The starting design is an 81-residue minibinder that lays its second and third helices against an HTH arsR-type domain-containing protein.

Target sequence: MNLPRPIPAELAELIAARLRVIGDPTRIRLLDVLRDGEQSVQQLTEALGTSQQNASKHLGVLHAAGIVSRRKEGTSAFYAVADKTVYELCEQVCGSLHAQFAELTALVEGAGPVTPARRAG

Starting binder: NKYLKELLDDLKEAAPAGEIPPDDDDVQEIIILLDVLIEMIEEDDPDAEAIFDVILDMMDDDLPEFRRRLRRIQRRYRRSR

The two are predicted to dock like this:
């Protein structure tokens, strides 16, 4: 499905709101850990090395947006990814960043005439 | 917000009184999120509304009295903005 042209104002607001939810480094790291399957809040806090308050806040934001789901088994609660398309978005951004870093790296290495003499291998 | 603090205090007292199970992950996370919500409102955090919604969802069938109180607090919060 392609974006309508022009984008209706209401759709632009919905897209922006979704991007704001995803556009947080803690939330990206939580989603990364959840790729391995369901996790409890305790498992997620341990994986990120963050407080339980911080993890629960961000999981709540992701849950309210429908990006993660929460289920209970007995007295234990688990979070899982409900909308896997967030990973596709992150991969597109990562690819773009990688291309930019490769371009910058090539320019720096090509422009490094002050590099110490190389040893013959 | 004094109403959230009163609700949080009452919920914390309900667990030792045997009214709610204290080792339930929902109960534990609700207590944590209520503390977070109080702080978010004081800081005018735009994500506060999402946290209201999540806590209400967790309370749904298990804590109907607390849920009704929190919903009233949420409505007052919306009007004050």
């Amino acid at each position: 499905m392609n974006l309508p042209r022009p984008i209706p104002a209401e759709l632009a607001e919905l897209i922006a709101a979704r991007l704001r939810v995803i556009g947080d480094p803690t939330r990206i790291r939580l989603l990364d850990v959840l790729r391995d399957g369901e996790q409890s809040v305790q498992q997620l806090t341990e994986a990120l090395g963050t407080s339980q308050q911080n993890a629960s806040k961000h999981l709540g934001v992701l849950h309210a947006a429908g990006i993660v789901s929460r289920r209970k088994e007995g007295t234990s609660a688990f979070y899982a990814v409900a909308d896997k398309t967030v990973y596709e978005l992150c991969e597109q951004v990562c690819g773009s960043l990688h291309a930019q870093f490769a371009e910058l790296t090539a320019l720096v290495e090509g422009a490094g005439p002050v590099t110490p003499a190389r040893r013959a291998g | 917000n004094k109403y959230l603090k009163e609700l949080l205090d009452d919920l914390k007292e309900a667990a030792p009184a045997g009214e709610i199970p204290p080792d339930d992950d929902d109960v534990q996370e609700i207590i944590i999120l209520l503390d977070v919500l109080i702080e978010m409102i004081e800081e005018d955090d735009p994500d506060a509304e999402a946290i209201f919604d999540v806590i209400l969802d967790m309370m749904d069938d298990d804590l109907p009295e607390f849920r009704r109180r929190l919903r009233r607090i949420q409505r007052r919060y919306r009007r004050s903005r």

At the head of helix 2, the binder's Asp24, Asp26 and Glu29 form an acidic cluster facing the target's Arg70 and Lys72, while binder Asp25 hydrogen-bonds to the target backbone at Thr75 and Ala77. Farther along, binder Ile32, Leu33, Val36 and Met40 cover a target helix at Gln52, Gln53, Ser56 and Lys57. Helix 3 lies across the target's Gly60, Val61, His63 and Ala64 and reaches back to Arg70.

All structures and changes in binding described here come from computation, not measurement. Each candidate is made from, and compared with, the best design so far, called the incumbent.

Applied to the starting binder, Asp45→Asn/Asp47→Leu is predicted to be detrimental to binding. Loop position 45 loses its salt bridge to target Lys57, and position 47 in helix 3 shifts from target Val61 to Ala64 and Ala65. The new nonpolar contacts may not repay the removal of two negative charges near a basic surface.

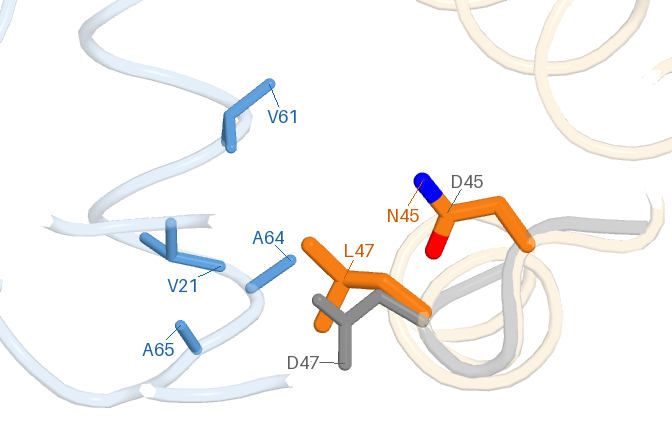
Asp45→Asn/Asp47→Leu, with the old binder laid onto the new pose: old side chains are gray, new ones orange, and target Val21, Val61, Ala64 and Ala65 blue. Only one of the repeated predictions is pictured each time, with dashes for its possible hydrogen bonds; the text goes by what most predictions agree on, which may be fewer bonds.

The Asp26→Met/Ile32→Ala pair severely compromises predicted affinity. Methionine still touches target Lys72 but cannot form aspartate's salt bridges to it and Arg70, while the shorter alanine keeps target Gln53 and loses Gln52. Either change in helix 2 could be responsible.

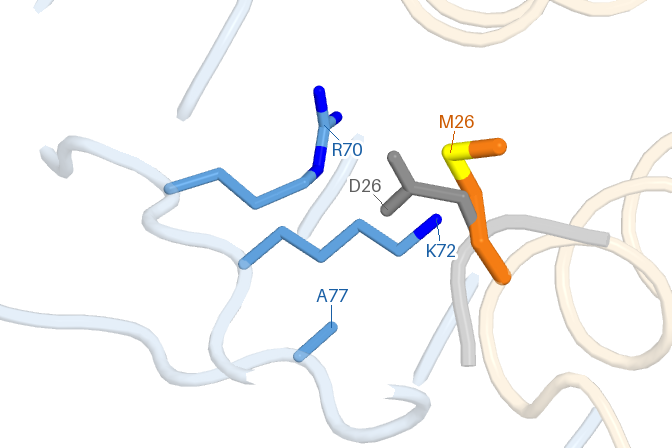
Asp26→Met beside target Arg70, Lys72 and Ala77.

In the Asp25→Asn/Gln28→Tyr candidate, modelled binding is far weaker than in the incumbent. Asp25 had nestled against target Thr75, Ser76 and Ala77, whereas Gln28, a turn along helix 2, had no lasting contact. The candidate cannot be placed reliably on the target, so there are no new contacts to explain the loss.

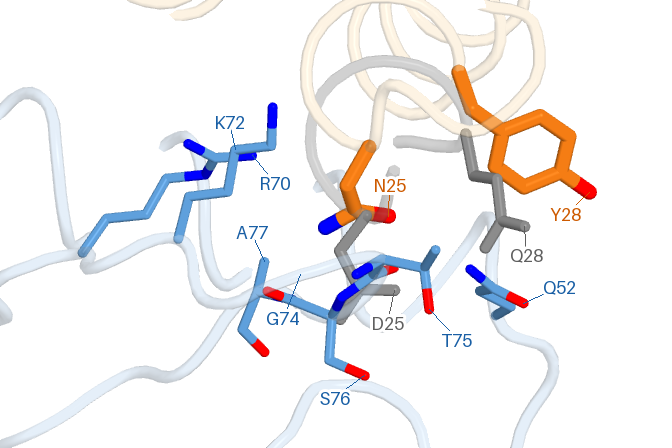
Asp25→Asn/Gln28→Tyr, with target residues including Gln52, Lys72, Thr75, Ser76 and Ala77.

Introducing Ala50→Leu/Asp57→Arg into helix 3 is predicted to be highly detrimental. Ala50 only grazed target Val61 and Ala64, as Asp57 did target His63, and no dependable arrangement emerges after the change. Leucine may crowd a tight space, or arginine may bring positive charge too near a basic surface.

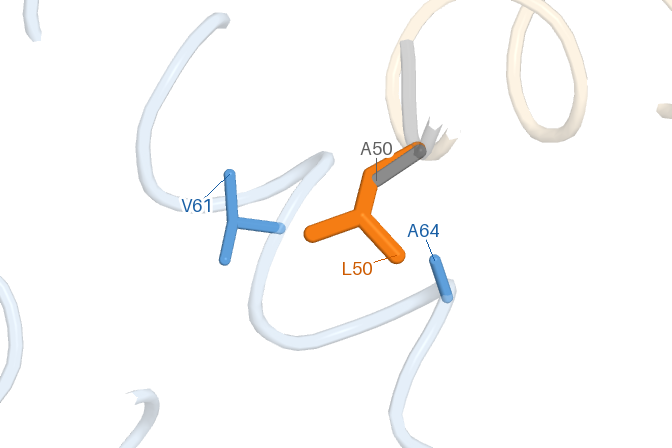
Ala50→Leu near target Val61 and Ala64, with the candidate laid onto the incumbent's pose.

The Met58→Leu/Leu63→Gln substitutions leave predicted affinity about the same, and the incumbent stays. Leucine takes over methionine's contact from helix 3 to target Arg70, as suits a swap between similar hydrophobic residues. Binder position 63, in a loop, has no steady partner on the target in either form.

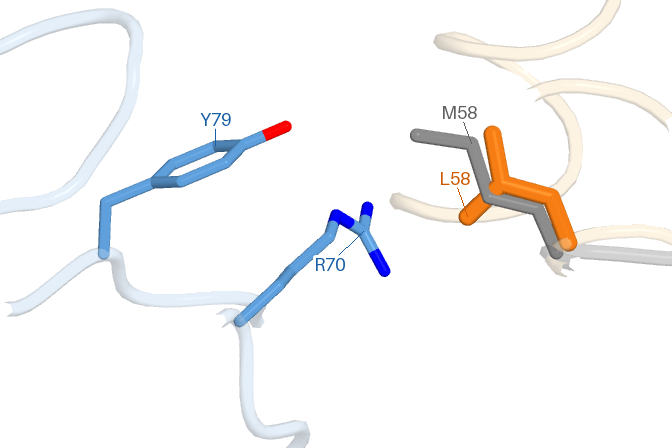
Met58→Leu beside target Arg70 and Tyr79.

With Met40→Asp/Asp57→His, computed binding is much weaker than in the incumbent. Asp40 replaces methionine's packing against target Lys57 with a salt bridge, and His57 settles against target His63. These look favorable, but binder Glu29 no longer rests against target Tyr79, nor binder Ile51 against target Gly60. A new ion pair may not cover the cost of lost packing and of stripping water from a charge.

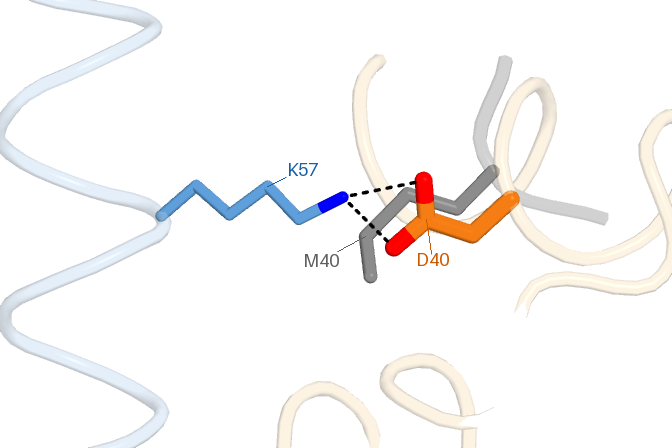
Met40→Asp beside target Lys57.

Applied to this binder, Leu33→Ser/Val54→Glu is expected to do great harm to binding. Leu33 lay against target Ser56, and Val54 against target Gly60, His63 and Ala64; with polar replacements, the binder has no trustworthy placement. The likely cause is loss of hydrophobic surface at the middle of both contacting helices.

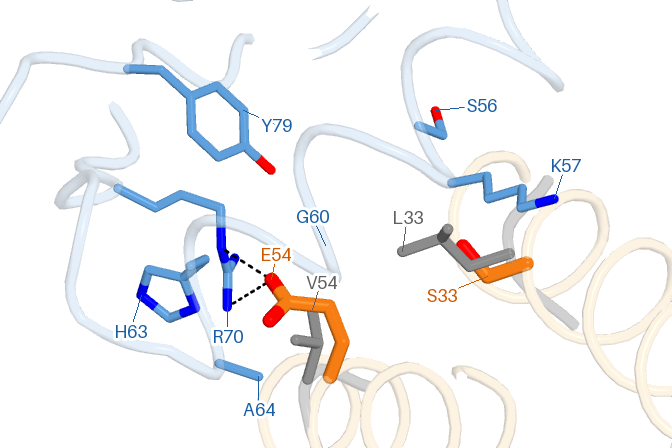
Leu33→Ser/Val54→Glu, with target residues including Ser56, Gly60, His63 and Ala64.

The Asp23→Glu/Met58→Leu pair spares predicted affinity without improving it, and is not kept. Either acid at loop position 23 merely brushes target Thr75, and Leu58 again meets target Arg70. Binder Asp47 gains a salt bridge to target Arg27 as binder Glu29 loses its own to Arg70, changes that may offset each other.

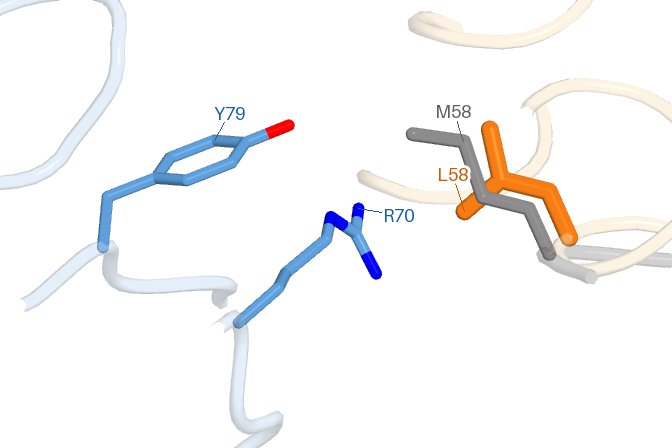
Met58→Leu in this candidate, with target Arg70 and Tyr79.

In the Ile32→Phe/Asp45→Glu candidate, the predicted association is far weaker than the incumbent's. Ile32 had fitted against target Gln52 and Gln53, and Asp45 had paired with target Lys57. Both replacements keep the general chemistry but add size, which may spoil the fit, though the modelled complex is too uncertain to show how.

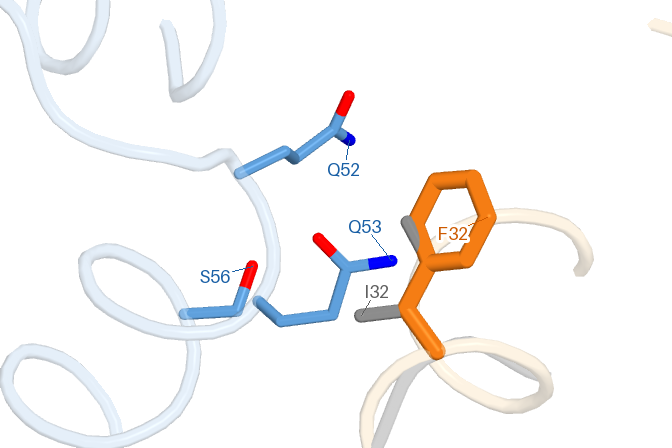
Ile32→Phe near target Gln52, Gln53 and Ser56, with the candidate laid onto the incumbent's pose.

Introducing Asp47→Glu/Asp53→Thr into helix 3 is predicted to benefit binding. Glutamate, one methylene longer than aspartate, keeps the contact with target Val61 and adds a salt bridge to Arg27. Thr53 touches target Ala64, where Asp53 had no stable contact. Either or both may supply the gain, and both pass into the new incumbent.

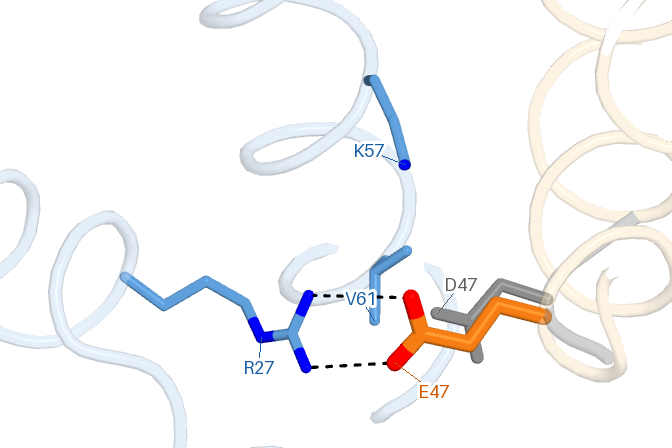
Asp47→Glu among target Arg27, Lys57 and Val61.

The Val36→Lys/Met58→Gln substitutions sharply reduce computed affinity. Position 36 still meets target Gln53 and Lys57, and position 58 still meets target Arg70, so the contacts alone explain little. Plausibly, a lysine is unwelcome beside the target's own lysine, and both sites prefer nonpolar side chains.

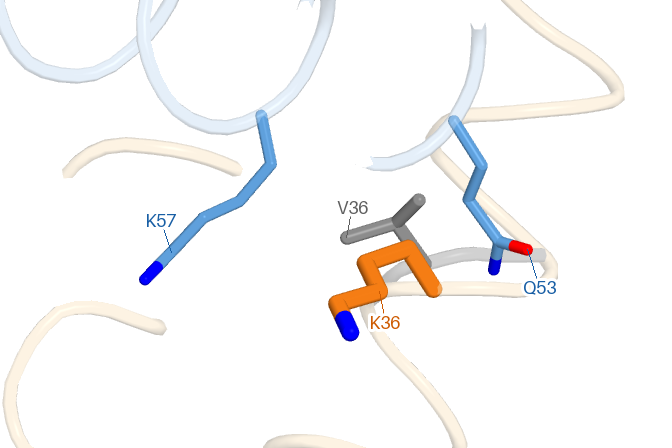
Val36→Lys beside target Gln53 and Lys57.

With Leu33→Phe/Ala50→Gln, modelled binding falls far below the incumbent's. Phe33 extends from target Ser56 to Gly60, and position 50 moves from target Val61 to Ala64. Meanwhile binder Asp25 loses its hydrogen bonds to the target backbone, suggesting that added bulk here displaces the head of helix 2.

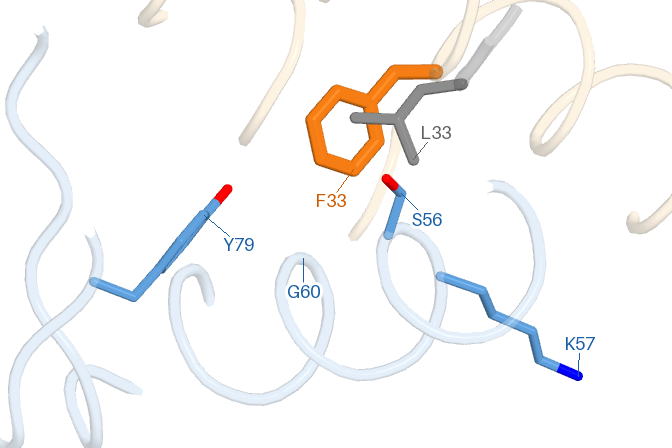
Leu33→Phe among target Ser56, Lys57, Gly60 and Tyr79.

Applied to the incumbent, Asp26→Glu/Glu29→Lys is predicted to be severely detrimental. Asp26 had paired with target Arg70 and Lys72, while Glu29 paired with Arg70 and hydrogen-bonded to target Ser56 and Tyr79. No convincing complex is found afterward. Charge reversal next to the arginine is the natural suspect, although it is not tested alone.

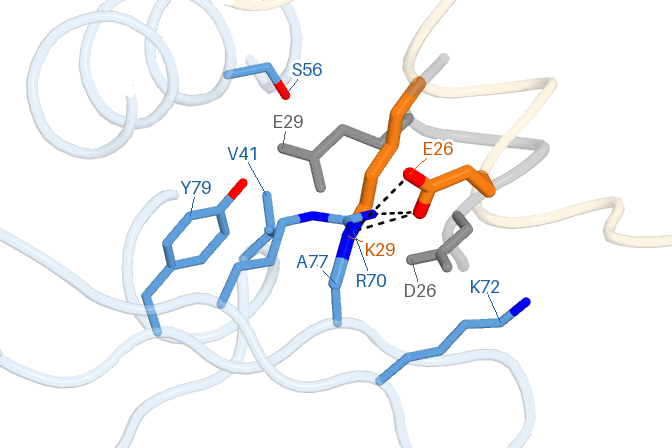
Asp26→Glu/Glu29→Lys, with target residues including Ser56, Arg70, Lys72 and Tyr79.

The single substitution Met58→Ile boosts predicted affinity and joins the incumbent. Isoleucine rests against target Arg70 as methionine did, and binder Asp45 loses its salt bridge to target Lys57, so the contacts do not account for the gain. Since the leucine candidates were neutral, isoleucine's β-branched shape may matter more than hydrophobicity alone.

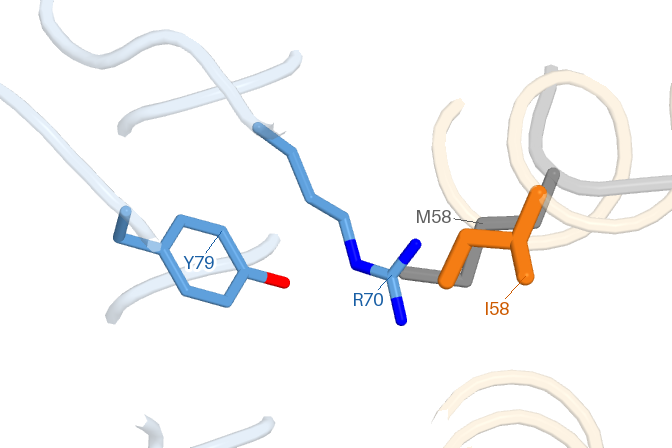
Met58→Ile beside target Arg70 and Tyr79.

In the Asp26→Asn candidate, binding is computed to be about as strong as in the incumbent, which is retained. The amide gives up the salt bridges to target Arg70 and Lys72, but hydrogen-bonds to the former and still lies against the latter. A similarly sized polar group apparently serves here without a charge.

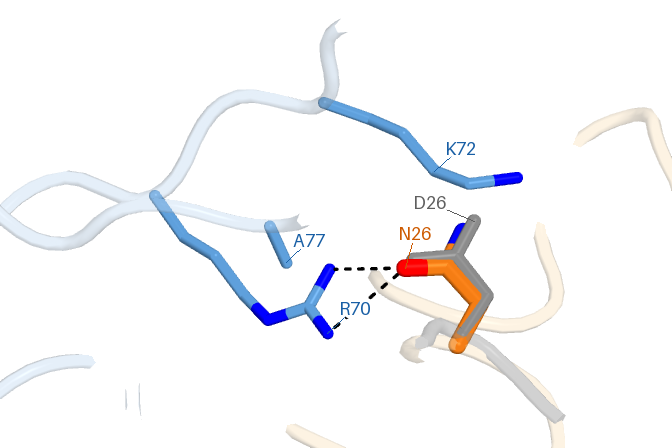
Asp26→Asn beside target Arg70, Lys72 and Ala77.

Introducing Glu47→Asp/Val54→Trp is expected to damage binding greatly. Tryptophan keeps valine's contacts with target Gly60 and His63, reaches Arg70 and hydrogen-bonds to Tyr79. However, the shortened acid loses target Arg27, and binder Ala50 and Thr53 part from target Val61 and Ala64, respectively. The lost salt bridge, a large indole lifting helix 3, or both could outweigh the additions.

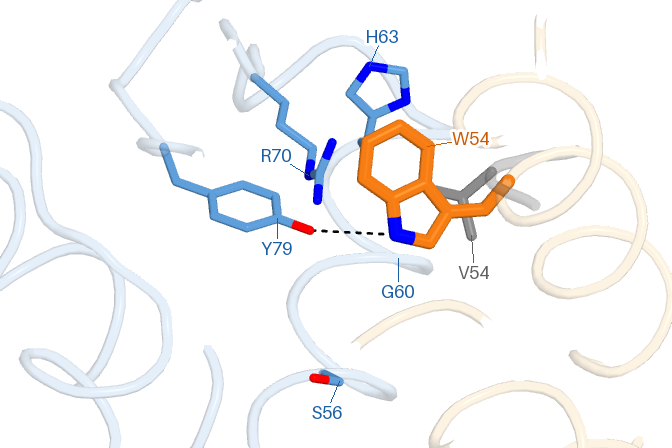
Val54→Trp among target Ser56, Gly60, His63, Arg70 and Tyr79.

The Asp25→Pro/Val54→Phe pair raises predicted affinity and gives a new incumbent. Phenylalanine extends valine's reach from target Gly60 and His63 to Arg70 and Tyr79, here with the other contacts of helix 3 preserved. Proline gives up the hydrogen bonds to the target backbone and instead fits against target Lys72, Thr75 and Ser76. Its rigid ring often suits the start of a helix, but the two contributions cannot be separated.

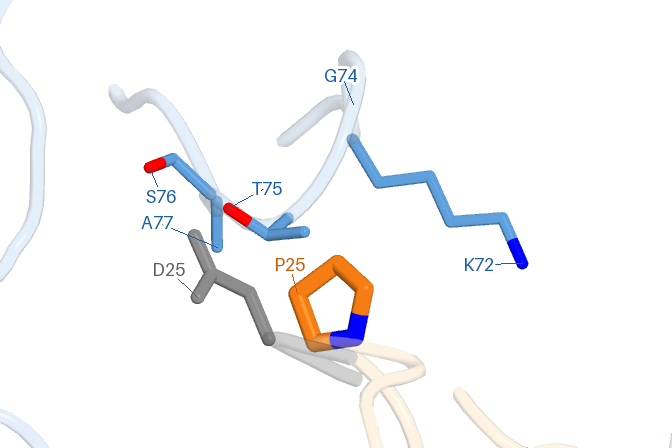
Asp25→Pro beside target Lys72, Gly74, Thr75, Ser76 and Ala77.

With Glu47→Phe, the modelled hold on the target is far weaker than the incumbent's. The ring leaves target Arg27 and Val61 for a nonpolar patch of Ala17, Val21, Ala64 and Ala65. Binder Thr53 and Asp57 also lose touch with target Ala64 and His63, respectively. This lone substitution suggests that the salt bridge and the seating of helix 3 are worth more than the new hydrophobic contact.

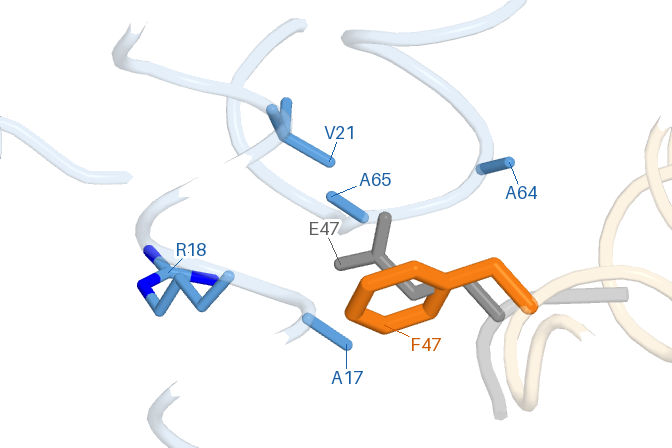
Glu47→Phe near target Ala17, Arg18, Val21, Ala64 and Ala65, with the old binder laid onto the new pose.

The best design overall carries Asp25→Pro/Asp47→Glu/Asp53→Thr/Val54→Phe/Met58→Ile. It is predicted to bind far better than the starting design, and its interface is modelled with confidence.

Final binder: NKYLKELLDDLKEAAPAGEIPPDDPDVQEIIILLDVLIEMIEEDDPEAEAIFTFILDIMDDDLPEFRRRLRRIQRRYRRSR

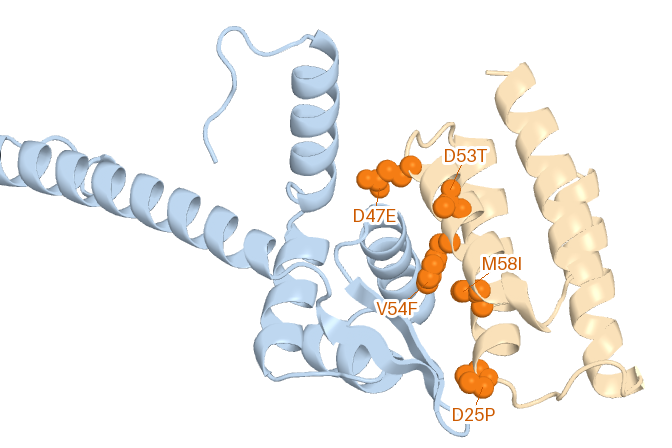
The whole final complex, with the target pale blue, the binder pale orange, and side chains that differ from the start as orange spheres.

Against this target, the predictions favor a closely fitted nonpolar center flanked by acids. On one flank, binder Glu47 reaches target Arg27. On the other, binder Asp24, Asp26 and Glu29 engage target Arg70 and Lys72, with neutral asparagine tolerated at position 26. Between them, binder Ile32, Leu33, Val36, Met40 and Ile51 cover the target helix from Gln52 to Gly60 with medium-sized hydrophobic side chains, and a small Ala50 sits by target Val61. Isoleucine is the best residue tried at binder position 58, against target Arg70. Binder Phe54 spanning target Gly60, His63, Arg70 and Tyr79, Pro25 by target Thr75, and Thr53 by target Ala64 are also favored, though each arrived as half of a pair.

The predictions argue most directly against trading the acid at binder position 47 for a hydrophobic residue. Paired substitutions also caution against positive charge at binder positions 29, 36 and 57, polar residues in the nonpolar center, and extra bulk at 32, 33 and 50. An added contact appears most useful when the rest of the interface stays seated.